A tryptophan, set on a β-strand among other hydrophobic side chains, was the most distinctive residue of the site studied on the head-tail adaptor protein from Pediococcus. An antibody Fv directed at this site was varied in successive rounds, each starting from the current lead. All structures and outcomes were computational predictions, and none was tested experimentally.

The target sequence was: MKGINYSRLDFKIELGNQELTNKVNPNTGERVSDFVAKRKIWAAQWSFTVNQNLSLQGLGIKNAVGFVIRHKSLIEQYTYVKYGSELYRIQNIDVDDGSQSNGFDLITCTKEVINHA

The starting design was: VH: QVQLVQSGAEVKKPGSSVKVSCKASGGTFSNYAISWVRQAPGQGLEWMGGILLYLGATNYAQKFQGRVTITADESTSTAYMELSSLRSEDTAVYYCARHNGPFGPPGASGGFDLGIWGQGTTVTVSS VL: QSALTQPASVSASPGQSITISCTGTSSDVGRLNLVSWYQQHPGKAPKLLIFDVNQRSSGVSHRFSGSKSGNTASLTISGLQAEDEADYYCASSTFTMRQVFGTGTKVTVL

Co-folded model of the target and the binder:
């Protein structure tokens, strides 16, 4: 009988939010926002089929990327995923509402365009 | 063509457990997801839970949480569903079904529709 | 999770078209385009007809079509034939394998 093989979750992602910093844009006087990581977790990448991506585009979710994680409570409060140099906006989290220890969650994201200024 | 062949009918007493098997033949098994769906006499379909074989991870319907255990054995291409603390209202036909498309290695993608169904296993709970 | 609402029965004569509704909420049918339709003849396992709202499963007649608007999905059977007499179930899926089935519709060919 094969149990869960979490070794297939073989890279880490960071979950967090965009938060105002103490830095100020000298031209506008406005405070600068930046990604602040709150959790670091093991993940695997999930690919959507062509038809699923077309359907997601019809719902306003373009170029979706999925991350599979071991079920974690209290992750709904995060709005961004960072993986390497890439920032992703969380569009949806499908959670295991059965509270089973062997469960998983799917985080559906879109790639965020990073300002070059 | 992949076929799902389930174990035979069972008659059980209240308070006991049943374990139904679902063997895949004629195709690949190990990178798919398998769900279990039941149907009480004269009633509709009810999802019980599923297993993502690539990770061995399970999700269950809240109604069955704590009573259902779904497992798989990749070496025999067989999934199992065990339901404990049986009651008369658990009398039903139990189906296994495979989700379309493979789930697993990077770049693989799968569907969430249930494309291939087993023949069903009748479980009768009576004293 | 409450079952998706379907009419209990629909009947029509051979050659006519019927439409079966499947009403859920913004949390299921309205959330994602992961809606499927299944046909079940008496004593048989269900058979997938439609997935991803409007995609026909392999070998399914072009007489079957699916659509969705808001929180309601629809299955249309055109050119109704005797073998179409069966029970029909919609389902809304999540990316974690979860299925919410409809209440089922018995189709009778008169």
């Amino acid at each position: 009988m094969k149990g869960i093989n979490y070794s297939r979750l073989d890279f880490k992602i960071e979950l967090g939010n965009q938060e105002l910093t103490n830095k100020v844009n000298p031209n506008t006087g406005e405070r600068v926002s930046d990604f602040v990581a709150k959790r670091k977790i093991w993940a695997a990448q999930w690919s959507f089929t062509v038809n699923q991506n077309l359907s997601l585009q019809g719902l306003g979710i373009k170029n979706a990327v999925g991350f599979v994680i071991r079920h974690k409570s209290l992750i709904e409060q995060y709005t961004y995923v960072k993986y390497g140099s890439e920032l992703y906006r969380i569009q949806n989290i499908d959670v295991d509402d059965g509270s089973q220890s062997n469960g998983f969650d799917l985080i559906t994201c879109t790639k965020e365009v990073i300002n070059h200024a | 063509q992949v076929q799902l062949v389930q174990s035979g009918a069972e008659v059980k007493k209240p308070g006991s457990s049943v374990k139904v098997s679902c063997k895949a033949s004629g195709g690949t098994f190990s990178n798919y997801a398998i769900s279990w769906v039941r149907q009480a006499p004269g009633q509709g379909l009810e999802w019980m839970g599923g297993i993502l074989l690539y990770l061995g991870a399970t999700n269950y319907a809240q109604k069955f949480q704590g009573r259902v255990t779904i497992t798989a054995d990749e070496s025999t291409s067989t999934a199992y569903m065990e339901l404990s603390s049986l009651r008369s209202e658990d009398t039903a036909v139990y189906y296994c079904a495979r989700h379309n498309g493979p789930f697993g290695p990077p770049g693989a993608s799968g569907g969430f529709d249930l494309g291939i169904w087993g023949q069903g296993t009748t479980v009768t709970v009576s004293s | 999770q409450s079952a998706l609402t379907q009419p209990a029965s629909v009947s029509a004569s051979p050659g006519q078209s019927i439409t079966i509704s499947c009403t859920g909420t913004s949390s299921d049918v309205g959330r994602l385009n992961l809606v499927s339709w299944y046909q079940q003849h008496p004593g048989k396992a269900p058979k997938l007809l439609i997935f991803d709202v409007n995609q026909r499963s392999s070998g399914v007649s072009h007489r079957f079509s699916g659509s969705k608007s808001g929180n309601t999905a629809s299955l249309t059977i055109s050119g109704l034939q005797a073998e179409d007499e069966a029970d029909y179930y919609c389902a809304s899926s999540t990316f974690t394998m979860r299925q919410v089935f409809g209440t089922g519709t018995k189709v009778t060919v008169l």

Numbering ran sequentially along each chain, without an antibody scheme, and residues not labelled VH or VL belong to the target. At the outset, CDR-H2 lay against R8, L9 and F104, CDR-H3 covered the tryptophan, W46, and CDR-L3 reached F48, L56, F104 and L106.

The first round made VH G110→M in CDR-H3, where the glycine backbone was hydrogen-bonded to Q52. The result was an improvement in predicted binding, and the variant became the current lead. Methionine kept that bond and rested against W46, probably burying nonpolar surface that glycine could not reach.

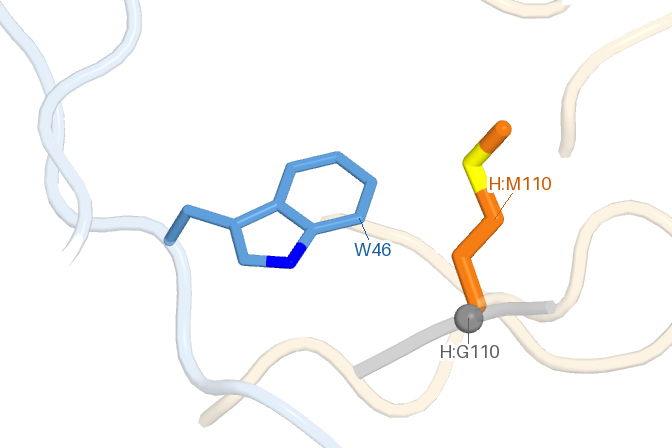
VH G110→M is shown beside W46, with the old residue in gray, the new in orange and the target in blue. These views use one predicted model apiece and draw its polar contacts as dashes; the description keeps to bonds found in a majority of the models.

Round two paired VL T96→H with VL R98→K in CDR-L3. The threonine had touched D94 and F104, and the arginine had formed salt bridges with D96 and D97. When both replacements were introduced, predicted binding weakened, and they were discarded. Histidine added contact with D96 and a hydrogen bond to the F104 backbone, but lysine found no stable partner. The lost salt bridges may have outweighed the gains, although the two effects could not be separated.

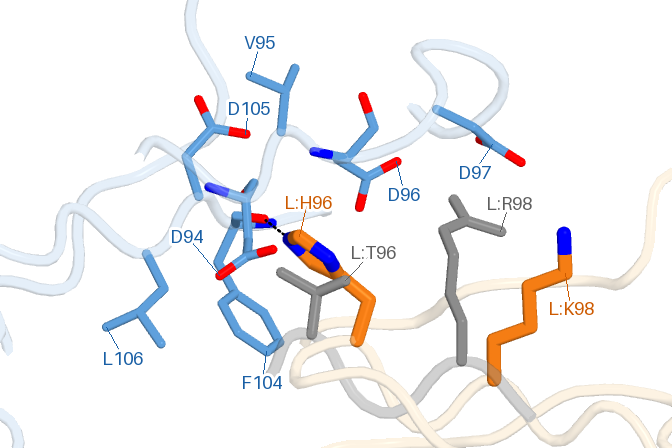
VL T96→H and VL R98→K are shown with D94, D96, D97 and F104.

Round three tested VL F95→L, replacing a CDR-L3 ring that lay against F48, Q52, L56, D94 and L106. For this binder, the replacement was predicted to hinder binding and was not kept. Leucine no longer reached Q52 or L56, suggesting that it filled the space less completely in this setting.

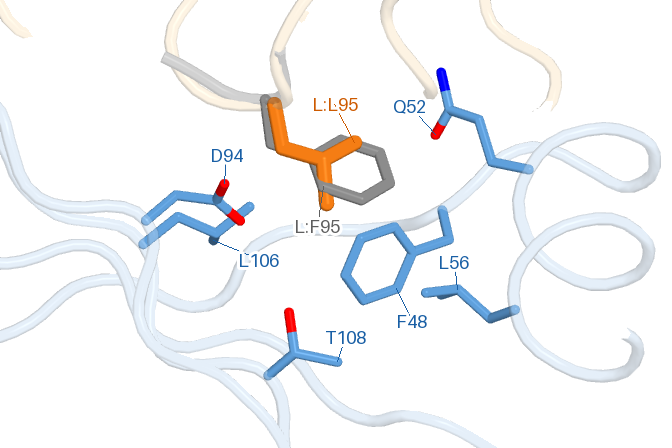
VL F95→L is shown among F48, Q52, L56, D94 and L106.

In round four, VH G111→R replaced a CDR-H3 glycine that only grazed Q52. The variant was predicted to bind better than the current lead and took its place. Arginine merely brushed T49 and Q52, so the contacts did not explain the gain.

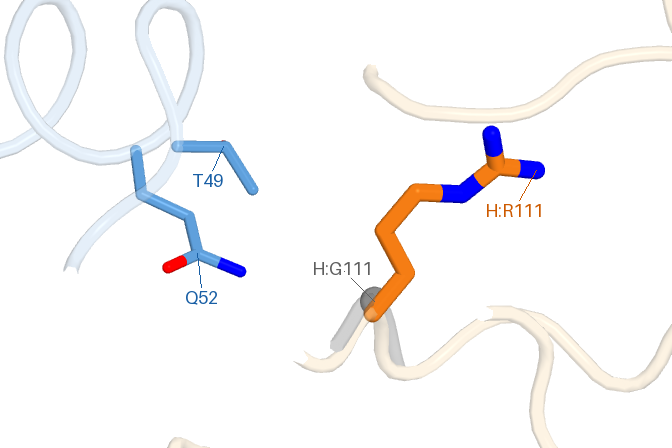
VH G111→R is shown near T49 and Q52.

Round five introduced VL M97→F, where the CDR-L3 methionine had rested on F104. The predicted affinity trailed far behind that of the current lead, and methionine stayed. The new ring touched both W46 and F104, but VH N59 lost its packing and hydrogen bond with F104, and VH S109 its bond to the S47 backbone. The rigid ring may have displaced neighbours that a flexible chain had accommodated.

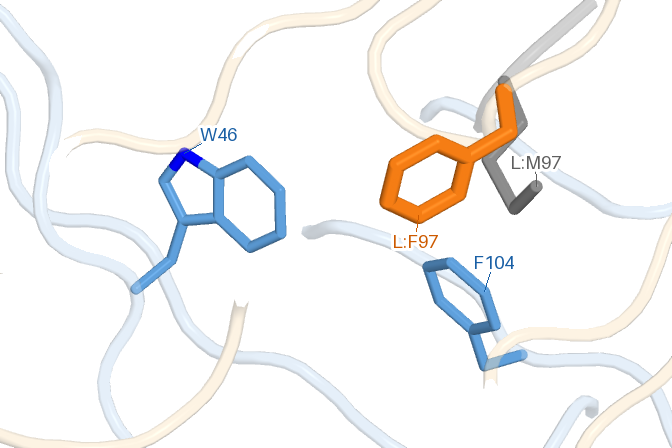
VL M97→F is shown with W46 and F104.

Round six combined VH A57→L in CDR-H2 with VH A108→S in CDR-H3. The former alanine had contacted F104, while the latter scarcely met S47. Together the replacements brought an improvement in predicted binding, and both were carried forward. Leucine touched N102 as well as F104, whereas serine remained marginal. Fuller packing by leucine was a plausible cause, though neither replacement was tested alone.

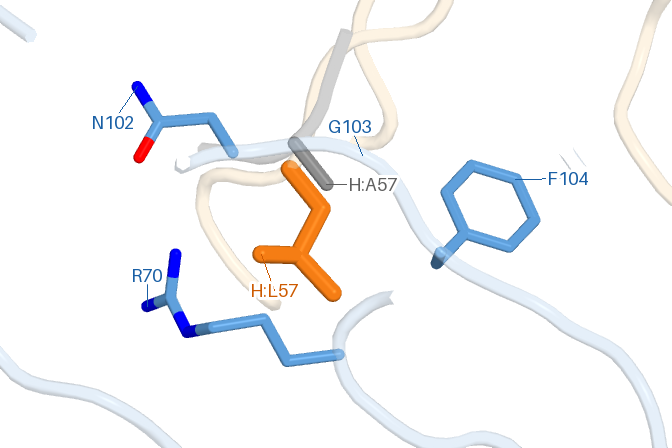
VH A57→L is shown with R70, N102, G103 and F104.

Round seven made VL F95→I, again replacing the ring that met F48, Q52, L56, D94 and L106. When it was introduced, modelled binding weakened greatly, and the current lead stood. Isoleucine retained only D94 and L106. Its β-branched shape apparently could not reach F48, which leucine had still touched.

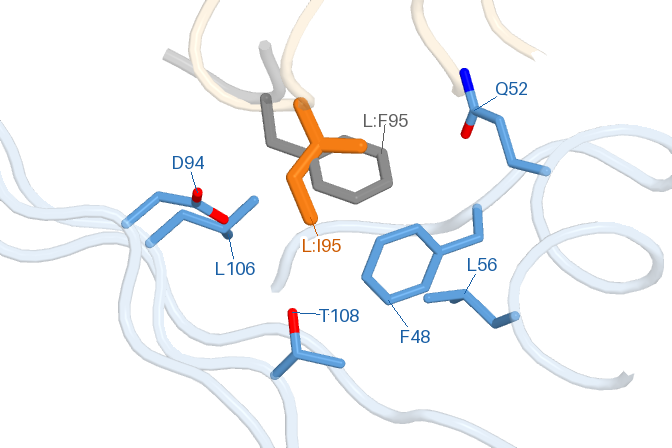
VL F95→I is shown among F48, Q52, L56, D94 and L106.

Round eight brought together VH L55→F, VL F95→L and VL Q99→V. VH L55, in CDR-H2, had contacted R8, L9, A44 and V68, VL F95 had occupied its patch around F48, and VL Q99 had no lasting target contact. The combination was roughly neutral for predicted binding and was not adopted. VH F55 kept the same partners, VL L95 held only F48 and L106, and VH L52 gained W46. Added packing elsewhere may have offset the cost seen for VL F95→L alone.

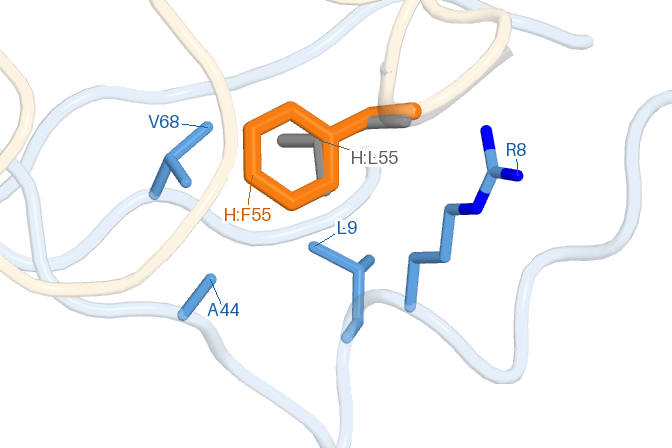
VH L55→F is shown against R8, L9, A44 and V68.

Round nine repeated VH L55→F and VL F95→L, from the same contacts, this time with VH F112→V, which removed a CDR-H3 ring from W46. Against the current lead, this variant was predicted to bind better, and all three replacements were retained. Valine only skimmed Q52, VH F55 kept its predecessor's partners, and VL L95 met F48, Q52 and L106. VH L52 again gained W46, while VH S109 settled against S47 and F48. Comparison with round eight suggested that valine gave the loops room to repack, although that variant had also differed at VL position 99.

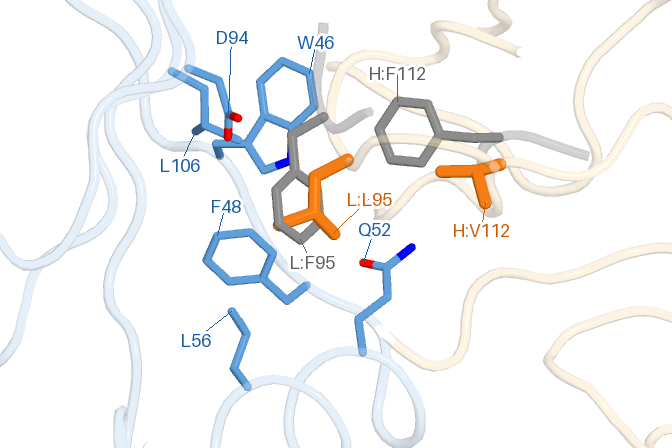
VL F95→L and VH F112→V are shown with W46, F48, Q52 and L106.

Round ten paired VH F55→Y with VL L32→V. The phenylalanine had lain against R8, L9, A44 and V68, and the CDR-L1 leucine against the helical residues S55 and L59. Computed affinity fell far short of the current lead's, and the pair was dropped. Tyrosine lost V68, and valine hardly reached the helix. A hydroxyl in a largely nonpolar patch, a shortened side chain, or both could have been responsible.

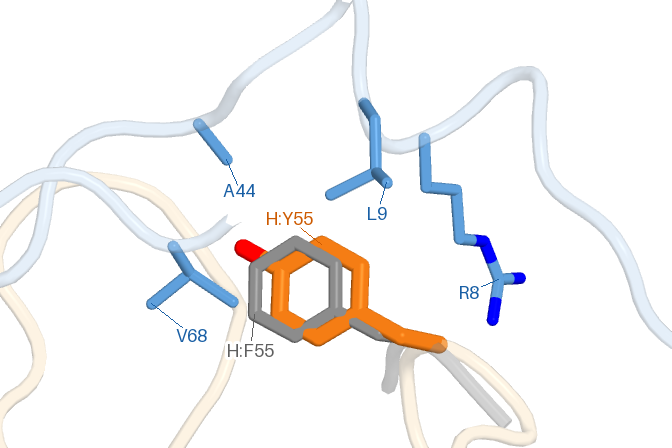
VH F55→Y is shown against R8, L9, A44 and V68.

Round eleven combined two reversions, VH L57→A and VL L95→F, with VH H99→D in CDR-H3. VH L57 had touched I4 and F104, VL L95 had touched F48, Q52 and L106, and the histidine had no consistent target partner. A steep decline in predicted binding followed, and none was kept. The complex could not be modelled reliably, leaving no contacts from which to infer a cause.

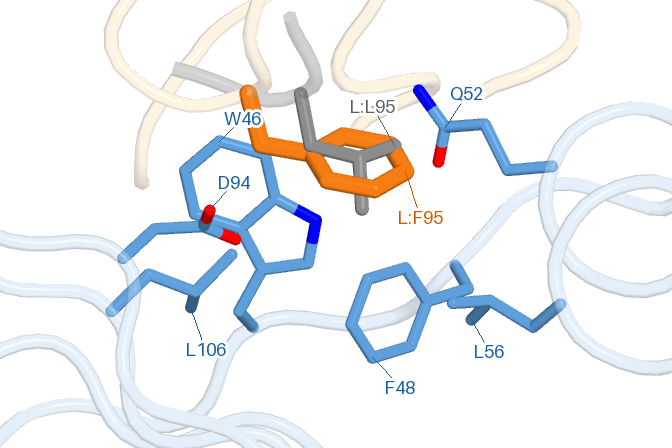
VL L95→F is shown with W46, F48, Q52 and L106.

In round twelve, VH G56→R replaced a CDR-H2 glycine in faint contact with I4 and N102. Its introduction left predicted binding essentially unchanged, and glycine was retained. Arginine formed no persistent contact with the target, perhaps because it faced solvent.

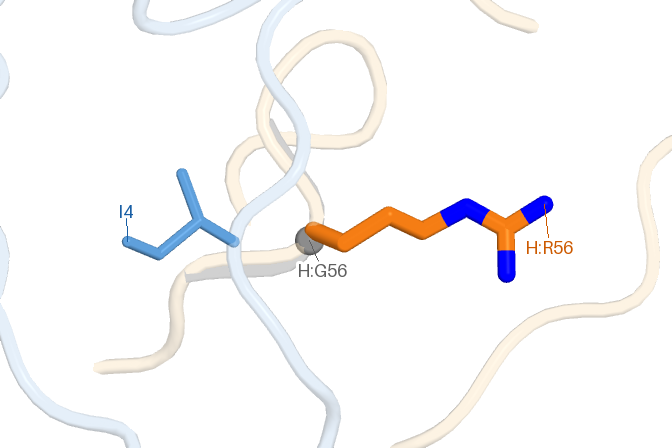
VH G56→R is shown near I4.

Round thirteen joined VH Y54→W to VL L95→Y. The CDR-H2 tyrosine had lain against R8 and bonded to it through the backbone, while the leucine had met F48, Q52 and L106. The pair was predicted to hinder binding severely and was rejected. Tryptophan preserved the R8 interactions and the new tyrosine added W46, but VH L52 lost W46, VH F55 lost V68 and VL R31 lost L59. The extra bulk at either position may have disturbed packing across the interface.

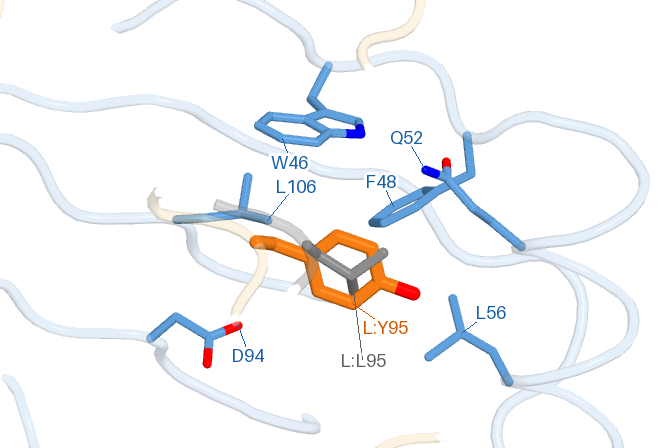
VL L95→Y is shown with W46, F48, Q52 and L106.

Round fourteen tested VH L57→M, where leucine had contacted I4 and F104. The variant was expected to bind about as well as the current lead, which remained in place. Methionine kept F104 and exchanged I4 for L9 and R70, suggesting that either hydrophobic chain could serve.

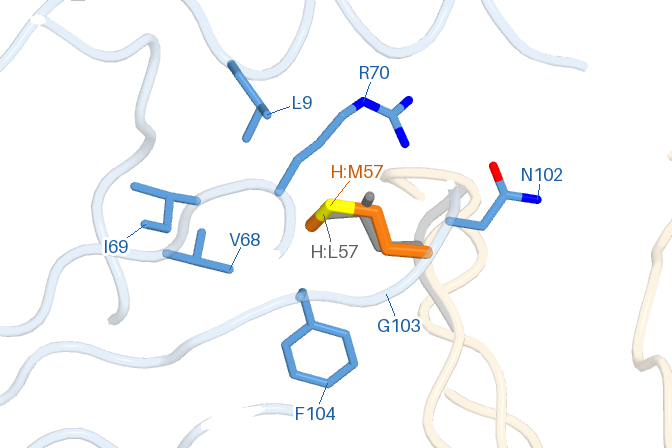
VH L57→M is shown with L9, R70 and F104.

Round fifteen combined VH T58→Y with VL L95→H. The CDR-H2 threonine had packed against N102 and bonded to its backbone through both main chain and side chain, and the leucine had met F48, Q52 and L106. Predicted affinity lay far below that of the current lead, and both replacements were discarded. No dependable binding arrangement emerged, so loss of the threonine hydroxyl and a polar ring beside F48 remained only conjectural causes.

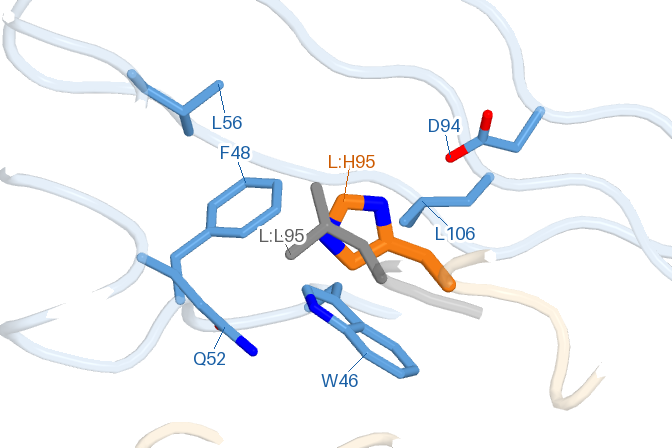
VL L95→H is shown with W46, F48, Q52 and L106.

The best design overall was that of round nine, which had a confidently modelled interface and was predicted to bind far better than the start. It carried L55→F, A57→L, A108→S, G110→M, G111→R and F112→V in VH, and F95→L in VL.

Its sequence was: VH: QVQLVQSGAEVKKPGSSVKVSCKASGGTFSNYAISWVRQAPGQGLEWMGGILLYFGLTNYAQKFQGRVTITADESTSTAYMELSSLRSEDTAVYYCARHNGPFGPPGSSMRVDLGIWGQGTTVTVSS VL: QSALTQPASVSASPGQSITISCTGTSSDVGRLNLVSWYQQHPGKAPKLLIFDVNQRSSGVSHRFSGSKSGNTASLTISGLQAEDEADYYCASSTLTMRQVFGTGTKVTVL

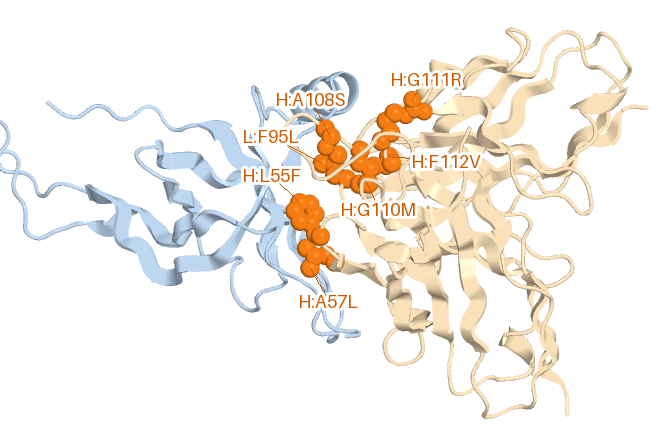
The whole final complex is shown with the target in pale blue, the binder in pale orange and the side chains that differ from the start as orange spheres.

Taken together, the predictions favored closely fitted hydrophobic cover of W46, F48, F104 and L106. This came from methionine at VH 110 and VL 97, leucine at VH 52, and leucine or methionine at VH 57. VL 95 suited a nonpolar side chain able to reach F48: phenylalanine at first, and leucine when accompanied by VH F55 and VH V112. Around this core, VH F55 covered L9, A44 and V68, VL L32 met the helix, VH T58 bonded to N102, and VL R98 paired with D96. Arginine was also favored at VH 111, for no evident structural reason. The predictions disfavored isoleucine at VL 95 and phenylalanine at VL 97. With less certainty, because these changes came in combinations, they also argued against polar rings at VL 95 or VH 55, shortening VL L32, and giving up the polar contacts of VH T58 or VL R98.